# Substitutions at the interface between a nanobody and an acylphosphatase

The surface covered by the binder lay on an acylphosphatase from Alphaproteobacteria and spanned two helical stretches and an adjoining loop. It presented a mixture of aromatic, small aliphatic, polar and acidic side chains. The binder was a 113-residue nanobody, numbered here sequentially along its chain, as is the target, and not by an antibody scheme. All structures and binding outcomes were computed predictions, and none was tested by experiment.

Target sequence: MSVRVIVRGHVQGVGFRAWTAATARSYQLSGWVRNRSDGTVEAIFHGDKDDVSAMLEACEDGPLAARVQAIDTETIDSGQIEPGFRQKPTLMTA

Starting binder: DVQLVESGGGLVQPGGSLRLSCAASESIDGIHTMAWYRQGPGEQRELVAVIFRGGRTYYADSVKGRFTISRDNAKNMVYLLMSNLRPEDTAVYYCNRINREPWGQGTQVTVSS

The two are predicted to dock like this:
Amino acid sequence: MSVRVIVRGHVQGVGFRAWTAATARSYQLSGWVRNRSDGTVEAIFHGDKDDVSAMLEACEDGPLAARVQAIDTETIDSGQIEPGFRQKPTLMTA
Amino acid sequence: DVQLVESGGGLVQPGGSLRLSCAASESIDGIHTMAWYRQGPGEQRELVAVIFRGGRTYYADSVKGRFTISRDNAKNMVYLLMSNLRPEDTAVYYCNRINREPWGQGTQVTVSS
Repeated sequence: MSVRVIVRGHVQGVGFRAWTAATARSYQLSGWVRNRSDGTVEAIFHGDKDDVSAMLEACEDGPLAARVQAIDTETIDSGQIEPGFRQKPTLMTA
Repeated sequence: DVQLVESGGGLVQPGGSLRLSCAASESIDGIHTMAWYRQGPGEQRELVAVIFRGGRTYYADSVKGRFTISRDNAKNMVYLLMSNLRPEDTAVYYCNRINREPWGQGTQVTVSS
């Protein structure tokens, strides 16, 4: 199962990406996480359906300093998701 | 932030049972996610079990069917009931809100014949 996630709120500059990577690895998920220049955090989670679901619920909390206001989720095709979980550079949205 | 203090660890024979406790310094009613982790000798800390506010639970494959996580919001407690313990369950067990610093002291569980 593969999902694309957009996390909205006070979610940048609070350790959200590092927290996401560590937590996703605890759930044995593949994918990546990055900031977007519009202030959101984008992630891809790929793995077992139950593991992905648990990760999404964990994202409602996030790290201590985060305030998550909304999480947009979209099921996607898993065709380009490499094994492992990584942090990616900020996506500049023009 | 909420302080979390683990207790209830000890030495137990294979096949035995233990109940770990996690005492919170403040109300946990508003806390969505509570979890147990463990770290064995020379190993990385690994997720063991999670309980969400709605009562949904999650378990690592290595402990499914043997461990039960629960929470008592009135007492500000989270529990891990461990049954049919094995030597590979030997570890320091930590209560946490999912990868949030700081980590507590943990409670040692040793399973040895």

At each step, a script made one or two substitutions in the best design so far, and the variant was compared with that design.

## Contacts along the helices

The first step introduced Ile98→Leu in CDR3. Isoleucine rested against the target's Trp19 and Thr23, and its backbone hydrogen-bonded to Trp19. The substitution was expected to leave binding about as it was, and was not kept. Leucine preserved the backbone bond and packed against target Thr23 and Ala58, apparently exchanging one hydrophobic contact for another of similar value.

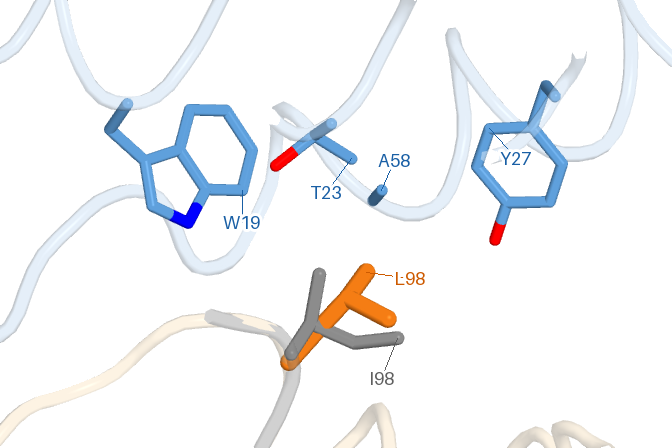
Ile98→Leu near target Trp19, Thr23, Tyr27 and Ala58, with the old side chain gray, the new one orange and target residues blue. Throughout, dashed lines are the polar contacts of just the one model drawn; the text follows the consensus of the predictions, so the two can differ.

Thr33→Asp altered a CDR1 residue that hydrogen-bonded to the target's Asp61 through both side chain and backbone. Predicted affinity was again near parity, and threonine stayed. The binder adopted a different pose, however, with Asp33 packed against and hydrogen-bonded to target Tyr27. Repulsion from Asp61 may have favored this alternative arrangement.

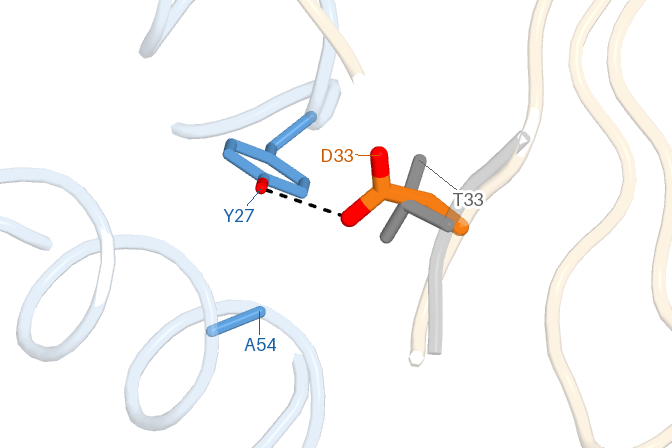
Thr33→Asp near target Tyr27 and Ala54, with the old binder laid onto the new pose.

Tyr58→Val removed a CDR2 ring that lay against the target's Tyr27, Asp51 and Ala54 and hydrogen-bonded to Asp51. In predicted binding, the advantage went to the best design so far. No reliable pose emerged for the variant, plausibly because valine offers neither the reach of the ring nor its hydroxyl.

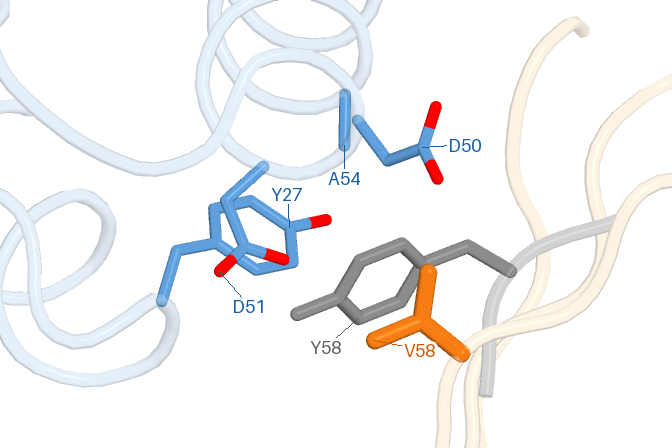
Tyr58→Val beside target Tyr27, Asp50, Asp51 and Ala54.

## CDR2 and the target's loop

The next step combined Gly54→Arg in CDR2 with Arg100→Asn in CDR3. Gly54 had no steady partner, while Arg100 hydrogen-bonded to the backbone of target Asp61 and Gly62 and touched Leu64. With both in place, predicted affinity rose sharply, and the variant became the best design so far.

Arg54 formed a salt bridge with target Glu60, and Asn100 settled against Pro63 and Leu64, hydrogen-bonding to the Leu64 backbone. Elsewhere, binder Arg53 paired with target Asp61, binder Phe52 reached target Ala58, and binder Arg97 met target Leu64. Positive charge probably suited the acidic patch, and a compact amide the loop, but their contributions could not be separated.

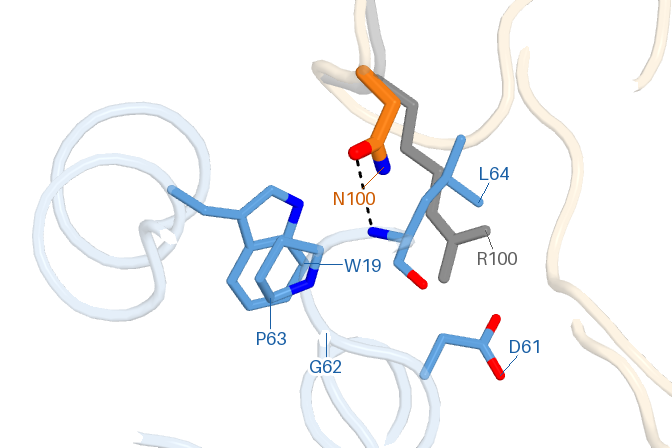
Arg100→Asn with target Trp19, Asp61, Gly62, Pro63 and Leu64.

Thr33→Lys and Asn100→Ile then replaced the binder's threonine bonded to target Asp61 and its asparagine on target Pro63 and Leu64. This form was predicted to perform far worse than the best design so far, and its pose was uncertain. Lysine may have been too long despite its complementary charge, and isoleucine has no side-chain group for hydrogen bonding. Either could have been responsible.

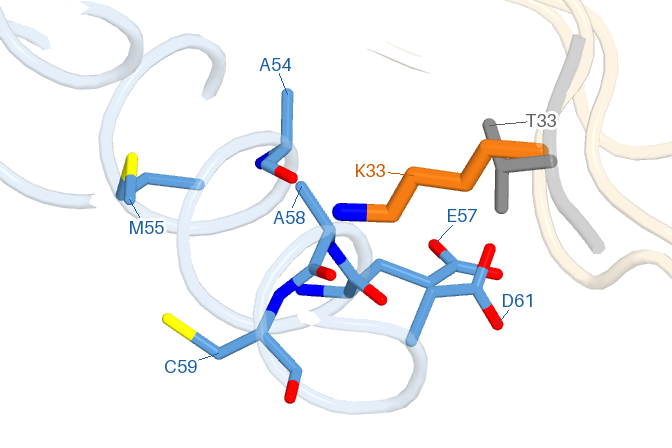
Thr33→Lys near target Ala54, Glu57, Ala58 and Asp61, with the variant laid onto the earlier design's pose.

Phe52→Ile was paired with Asn99→Ser. The CDR2 phenylalanine covered the target's Ala54, Glu57 and Ala58, and the CDR3 asparagine hydrogen-bonded to its Thr23. The pair seemed to hurt predicted binding and was discarded. In a shifted pose, Ile52 met target Tyr27 and Ser99 met target Trp19. Binder His32 and Thr33 gained hydrogen bonds to Tyr27, but the links from binder Thr33 to Asp61 and from binder Arg54 to Glu60 were lost. The smaller side chains may have been unable to hold the original alignment.

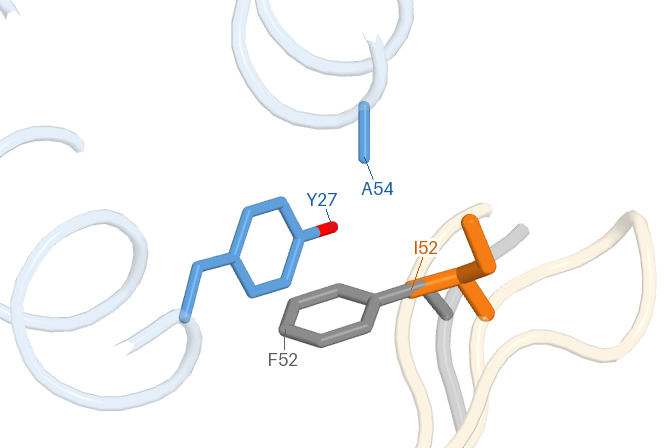
Phe52→Ile near target Tyr27 and Ala54, with the old binder laid onto the new pose.

Phe52→Arg and Asn100→Leu changed the same ring over target Ala54, Glu57 and Ala58, along with the amide bonded to the target's Leu64 backbone. Together they were expected to weaken binding greatly, and the variant could not be placed with confidence. A charged group over the alanines and a nonpolar one at the loop backbone were both plausible causes.

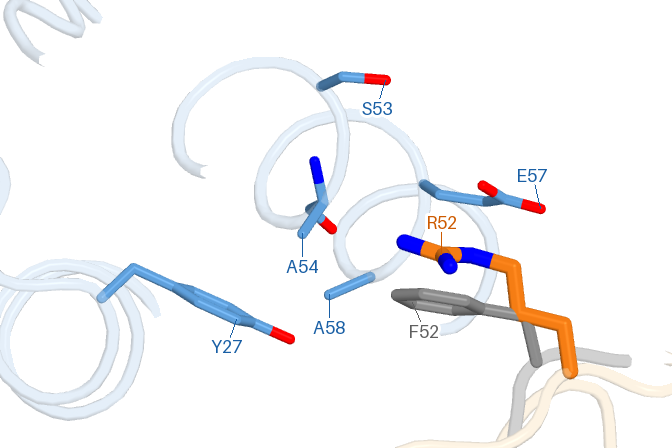
Phe52→Arg among target Tyr27, Ser53, Ala54, Glu57 and Ala58, with the variant laid onto the earlier design's pose.

Arg53→Asn replaced the CDR2 residue that formed a salt bridge with the target's Asp61. The variant showed a loss of predicted affinity and was set aside. Asn53 made no lasting contact, which suggested that arginine's length and charge were needed to engage the acidic patch from this position.

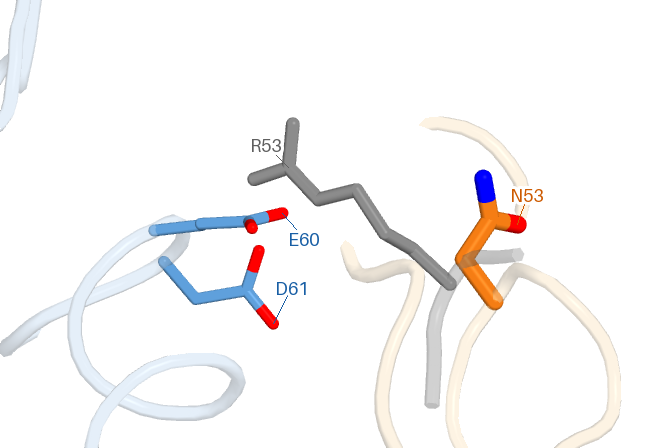
Arg53→Asn opposite target Glu60 and Asp61.

Phe52→Ile was next combined with Asn100→Asp, altering the contacts with target Ala54, Glu57 and Ala58 and with target Pro63 and Leu64. Predicted binding strongly favored the best design so far, and no dependable pose was found. Besides the loss of the ring, aspartate brought negative charge toward an already acidic region, which may have added to the penalty.

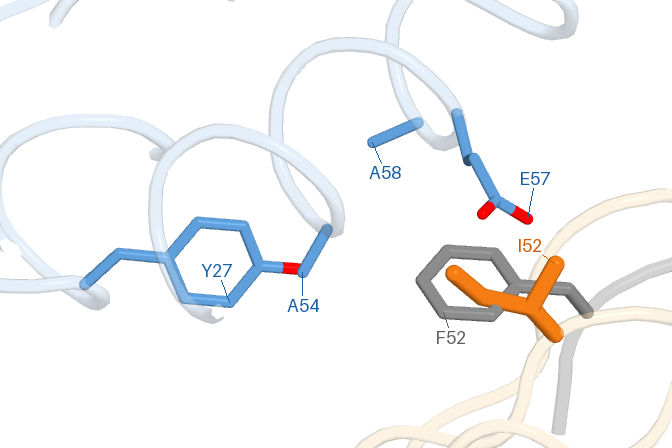
Phe52→Ile with target Tyr27, Ala54, Glu57 and Ala58.

## Residues facing Tyr27 and the acidic helix

Tyr58→Leu returned to the binder tyrosine that contacted target Tyr27, Asp51 and Ala54. With leucine there, predicted affinity fell steeply and the pose was unresolved. Since neither valine nor the larger leucine could stand in, hydrophobicity alone appeared insufficient. The flat ring, its hydrogen bond to Asp51, or both probably mattered.

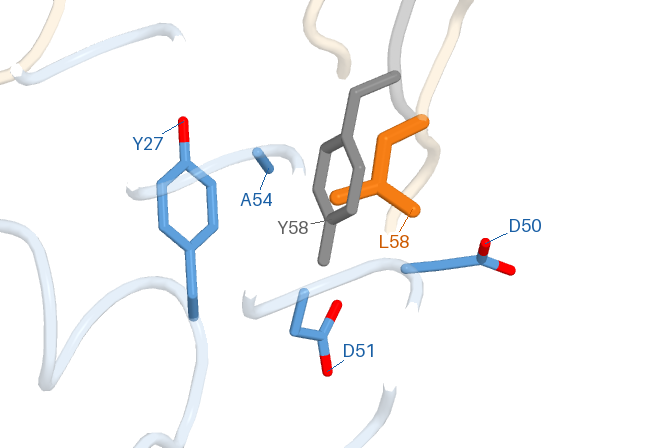
Tyr58→Leu beside target Tyr27, Asp50, Asp51 and Ala54.

Thr33→Asn revisited the CDR1 position whose side chain and backbone bonded to target Asp61. This form was predicted to perform better than the best design so far, and replaced it. Asparagine retained those bonds, while binder Arg53 gained a salt bridge with target Glu60 and binder Arg56 reached the backbone of target Asp50. The contacts at position 33 did not themselves explain the gain, although a neutral amide is a natural partner for a carboxylate.

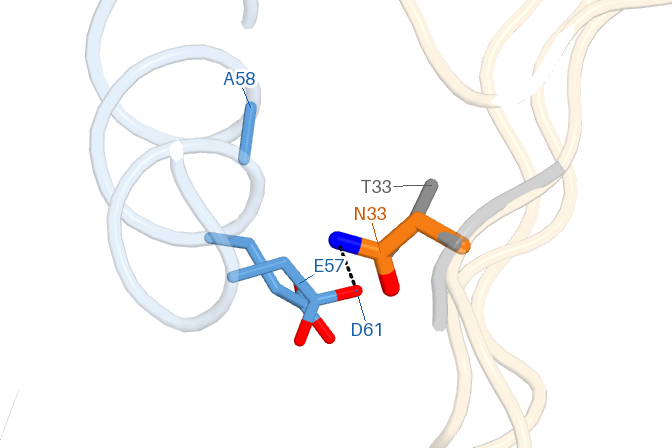
Thr33→Asn near target Glu57, Ala58 and Asp61.

Phe52→Leu changed only the ring lying on the target's Ala54, Glu57 and Ala58. It seemed to hurt predicted binding severely. Leucine still touched Ala54 and Glu57 but no longer reached Ala58. Despite some new contacts nearby, binder Leu47, in the framework, lost target Tyr27, and binder Arg56 lost its hydrogen bonds to target Ser53. The ring therefore appeared both to cover the helix and to help position other binder residues.

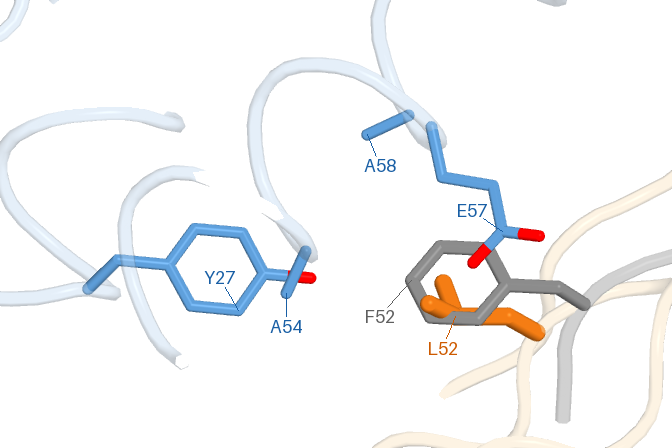
Phe52→Leu with target Tyr27, Ala54, Glu57 and Ala58.

Phe52→Ser was accompanied by Arg56→Met, also in CDR2. Next to the ring's contact with the helix, Arg56 lay along target Ser53, Ala54 and Glu57, hydrogen-bonded to Ser53 and the Asp50 backbone, and formed a salt bridge with Glu57. The pair was expected to weaken binding greatly. Ser52 only grazed Glu57, Met56 merely rested on it, and binder Arg53 lost its salt bridges to target Glu60 and Asp61. Reduced packing and lost charge probably both counted.

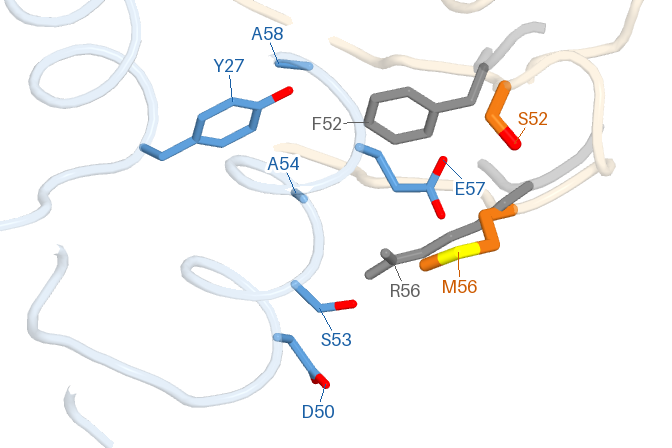
Arg56→Met and Phe52→Ser with target Tyr27, Asp50, Ser53, Ala54, Glu57 and Ala58.

Phe52→Trp placed a larger aromatic residue where phenylalanine met target Ala54, Glu57 and Ala58. The result was a large loss of predicted affinity, with no trustworthy pose. Taken with the leucine variant, this suggested a close requirement for size and shape that aromatic character alone did not meet.

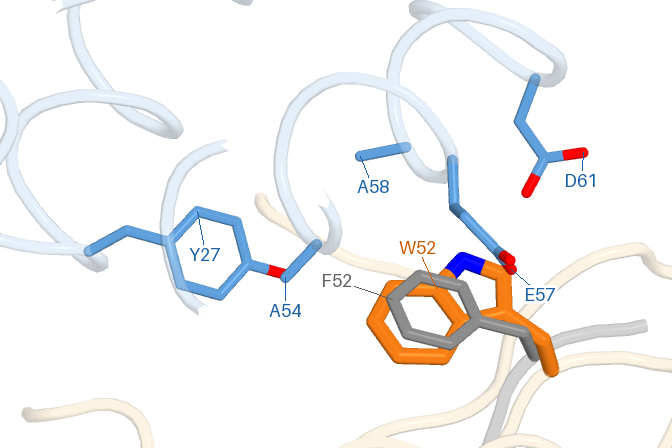
Phe52→Trp among target Tyr27, Ala54, Glu57, Ala58 and Asp61.

Asn33→Asp and Asn99→Ser replaced the binder amides bonded to target Asp61 and Thr23, respectively. The best design so far held a wide advantage in predicted binding. The pose shifted, leaving Asp33 just brushing target Tyr27 and Ser99 just brushing target Ser26. Aspartate at position 33 had again turned away from Asp61, consistent with repulsion. It had been tolerated alone in the starting design, however, so the loss could not be assigned to it specifically.

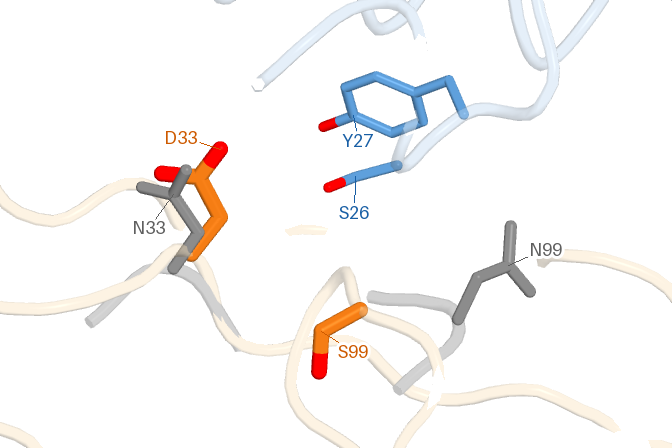
Asn33→Asp and Asn99→Ser near target Ser26 and Tyr27, with the old binder laid onto the new pose.

## The periphery and the charged contacts

Asp29→Ile altered a CDR1 residue with no stable contact to the target. Predicted affinity rose, and the variant became the best design so far. Ile29 made no stable contact either, and both the backbone bond from binder Asn33 to target Asp61 and the salt bridge from binder Arg53 to target Glu60 disappeared. The contacts thus left the gain unexplained. Removing negative charge from a binder facing an acidic surface may have helped, as may a change in CDR1 conformation.

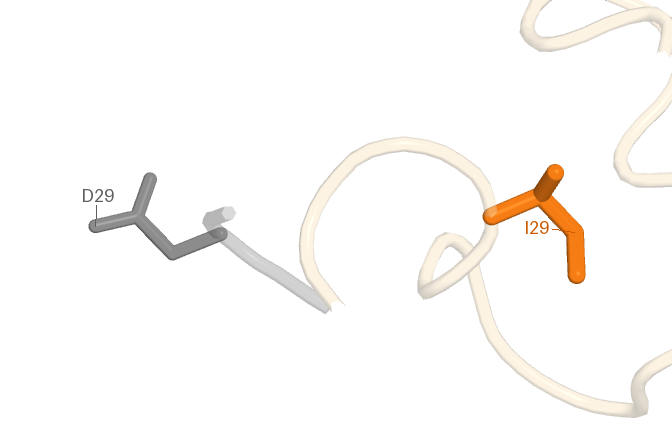
Asp29→Ile with the old binder laid onto the new pose and no target residue close enough to be drawn.

Arg56→Lys kept the positive charge of the binder residue that engaged target Asp50, Ser53, Ala54 and Glu57. This form was predicted to perform far worse than the best design so far. Lysine retained only a hydrogen bond to Ser53, without the packing or the Glu57 salt bridge. Arginine's broad guanidinium group, which can serve several partners at once, evidently offered more than charge.

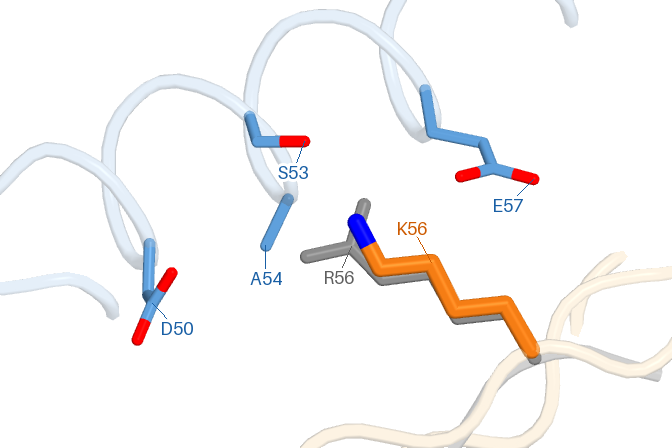
Arg56→Lys with target Asp50, Ser53, Ala54 and Glu57.

Phe52→Ile and Arg53→Ser changed the ring over target Ala54, Glu57 and Ala58 and the arginine that packed against and paired with target Asp61. The combination seemed very damaging to predicted binding. Ile52 touched only Glu57, Ser53 had no steady partner, and binder Arg56 lost its bonds to the backbone of target Asp50 and Ser53. Single substitutions at each position had already been unfavorable, so both may have contributed.

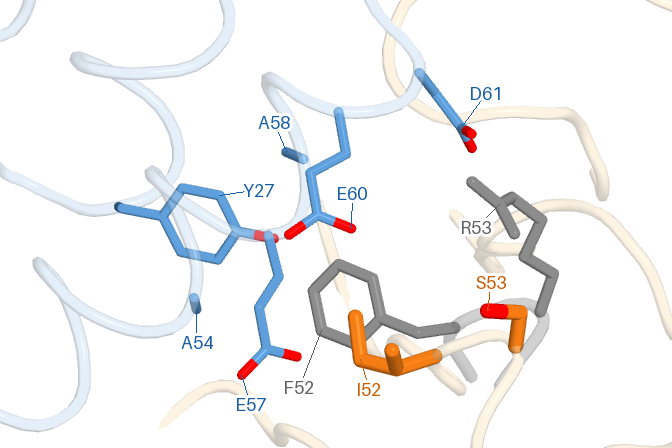
Phe52→Ile and Arg53→Ser with target Tyr27, Ala54, Glu57, Ala58, Glu60 and Asp61.

Arg54→Lys and Ile98→Tyr altered the binder's salt bridge to target Glu60 and the residue whose backbone bonded to target Trp19. They were expected to weaken binding greatly and were not kept. Both interactions survived, and Tyr98 added packing on target Thr23, Tyr27 and Ala58 and a hydrogen bond to Tyr27, but binder Asn99 lost its bond to Thr23. The bulkier ring may have displaced its neighbor, although the contacts did not account for so large a loss and a role for lysine could not be excluded.

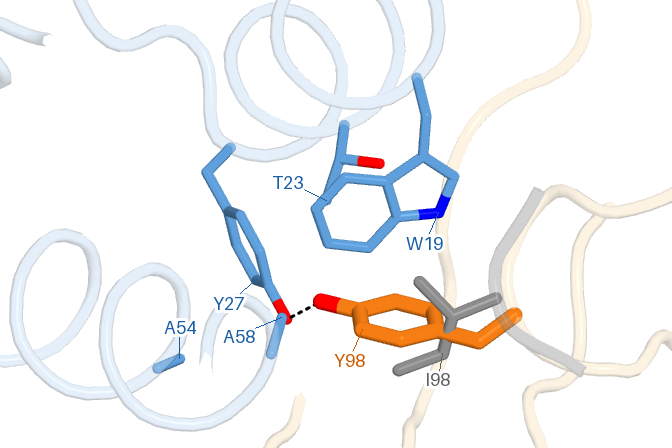
Ile98→Tyr among target Trp19, Thr23, Tyr27, Ala54 and Ala58.

## The interface as a whole

The best design overall carried Asp29→Ile, Thr33→Asn, Gly54→Arg and Arg100→Asn. It was predicted to bind far better than the starting nanobody, and its interface was modelled with confidence.

Final binder: DVQLVESGGGLVQPGGSLRLSCAASESIIGIHNMAWYRQGPGEQRELVAVIFRRGRTYYADSVKGRFTISRDNAKNMVYLLMSNLRPEDTAVYYCNRINNEPWGQGTQVTVSS

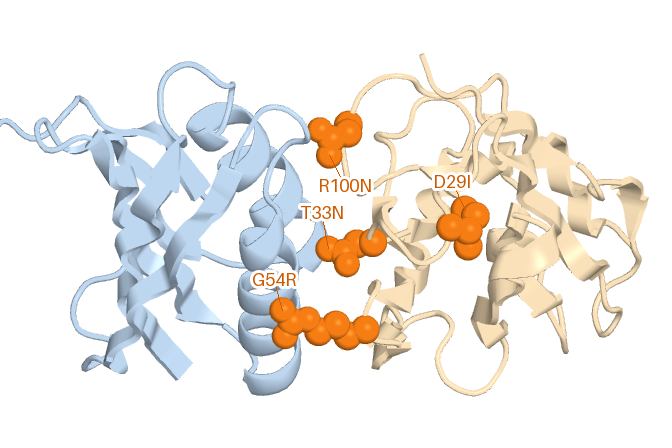
The final complex, with the target pale blue, the binder pale orange and the side chains that differ from the start as orange spheres.

The predictions favored an aromatic core in CDR2, with phenylalanine at binder position 52 over target Ala54, Glu57 and Ala58, and tyrosine at 58 against target Tyr27 and Asp51. Around it, they favored arginines facing the target's acids: binder 53 toward Asp61, 56 toward Glu57 and, on evidence from paired substitutions only, 54 toward Glu60.

Small neutral amides suited the remaining polar contacts, with asparagine at binder 33 for target Asp61 and, less directly established, at 99 for Thr23 and at 100 for the Pro63–Leu64 loop. Position 98 bonded to target Trp19 through its backbone and accepted isoleucine or leucine, while isoleucine was preferred to aspartate at 29. Binder Leu47 packed on target Ser26 and Tyr27 but was never varied.

The predictions argued against a smaller or larger residue at 52, an aliphatic one at 58, lysine at 56 and a short neutral side chain at 53. More tentatively, they discouraged adding negative charge to the binder near this acidic surface.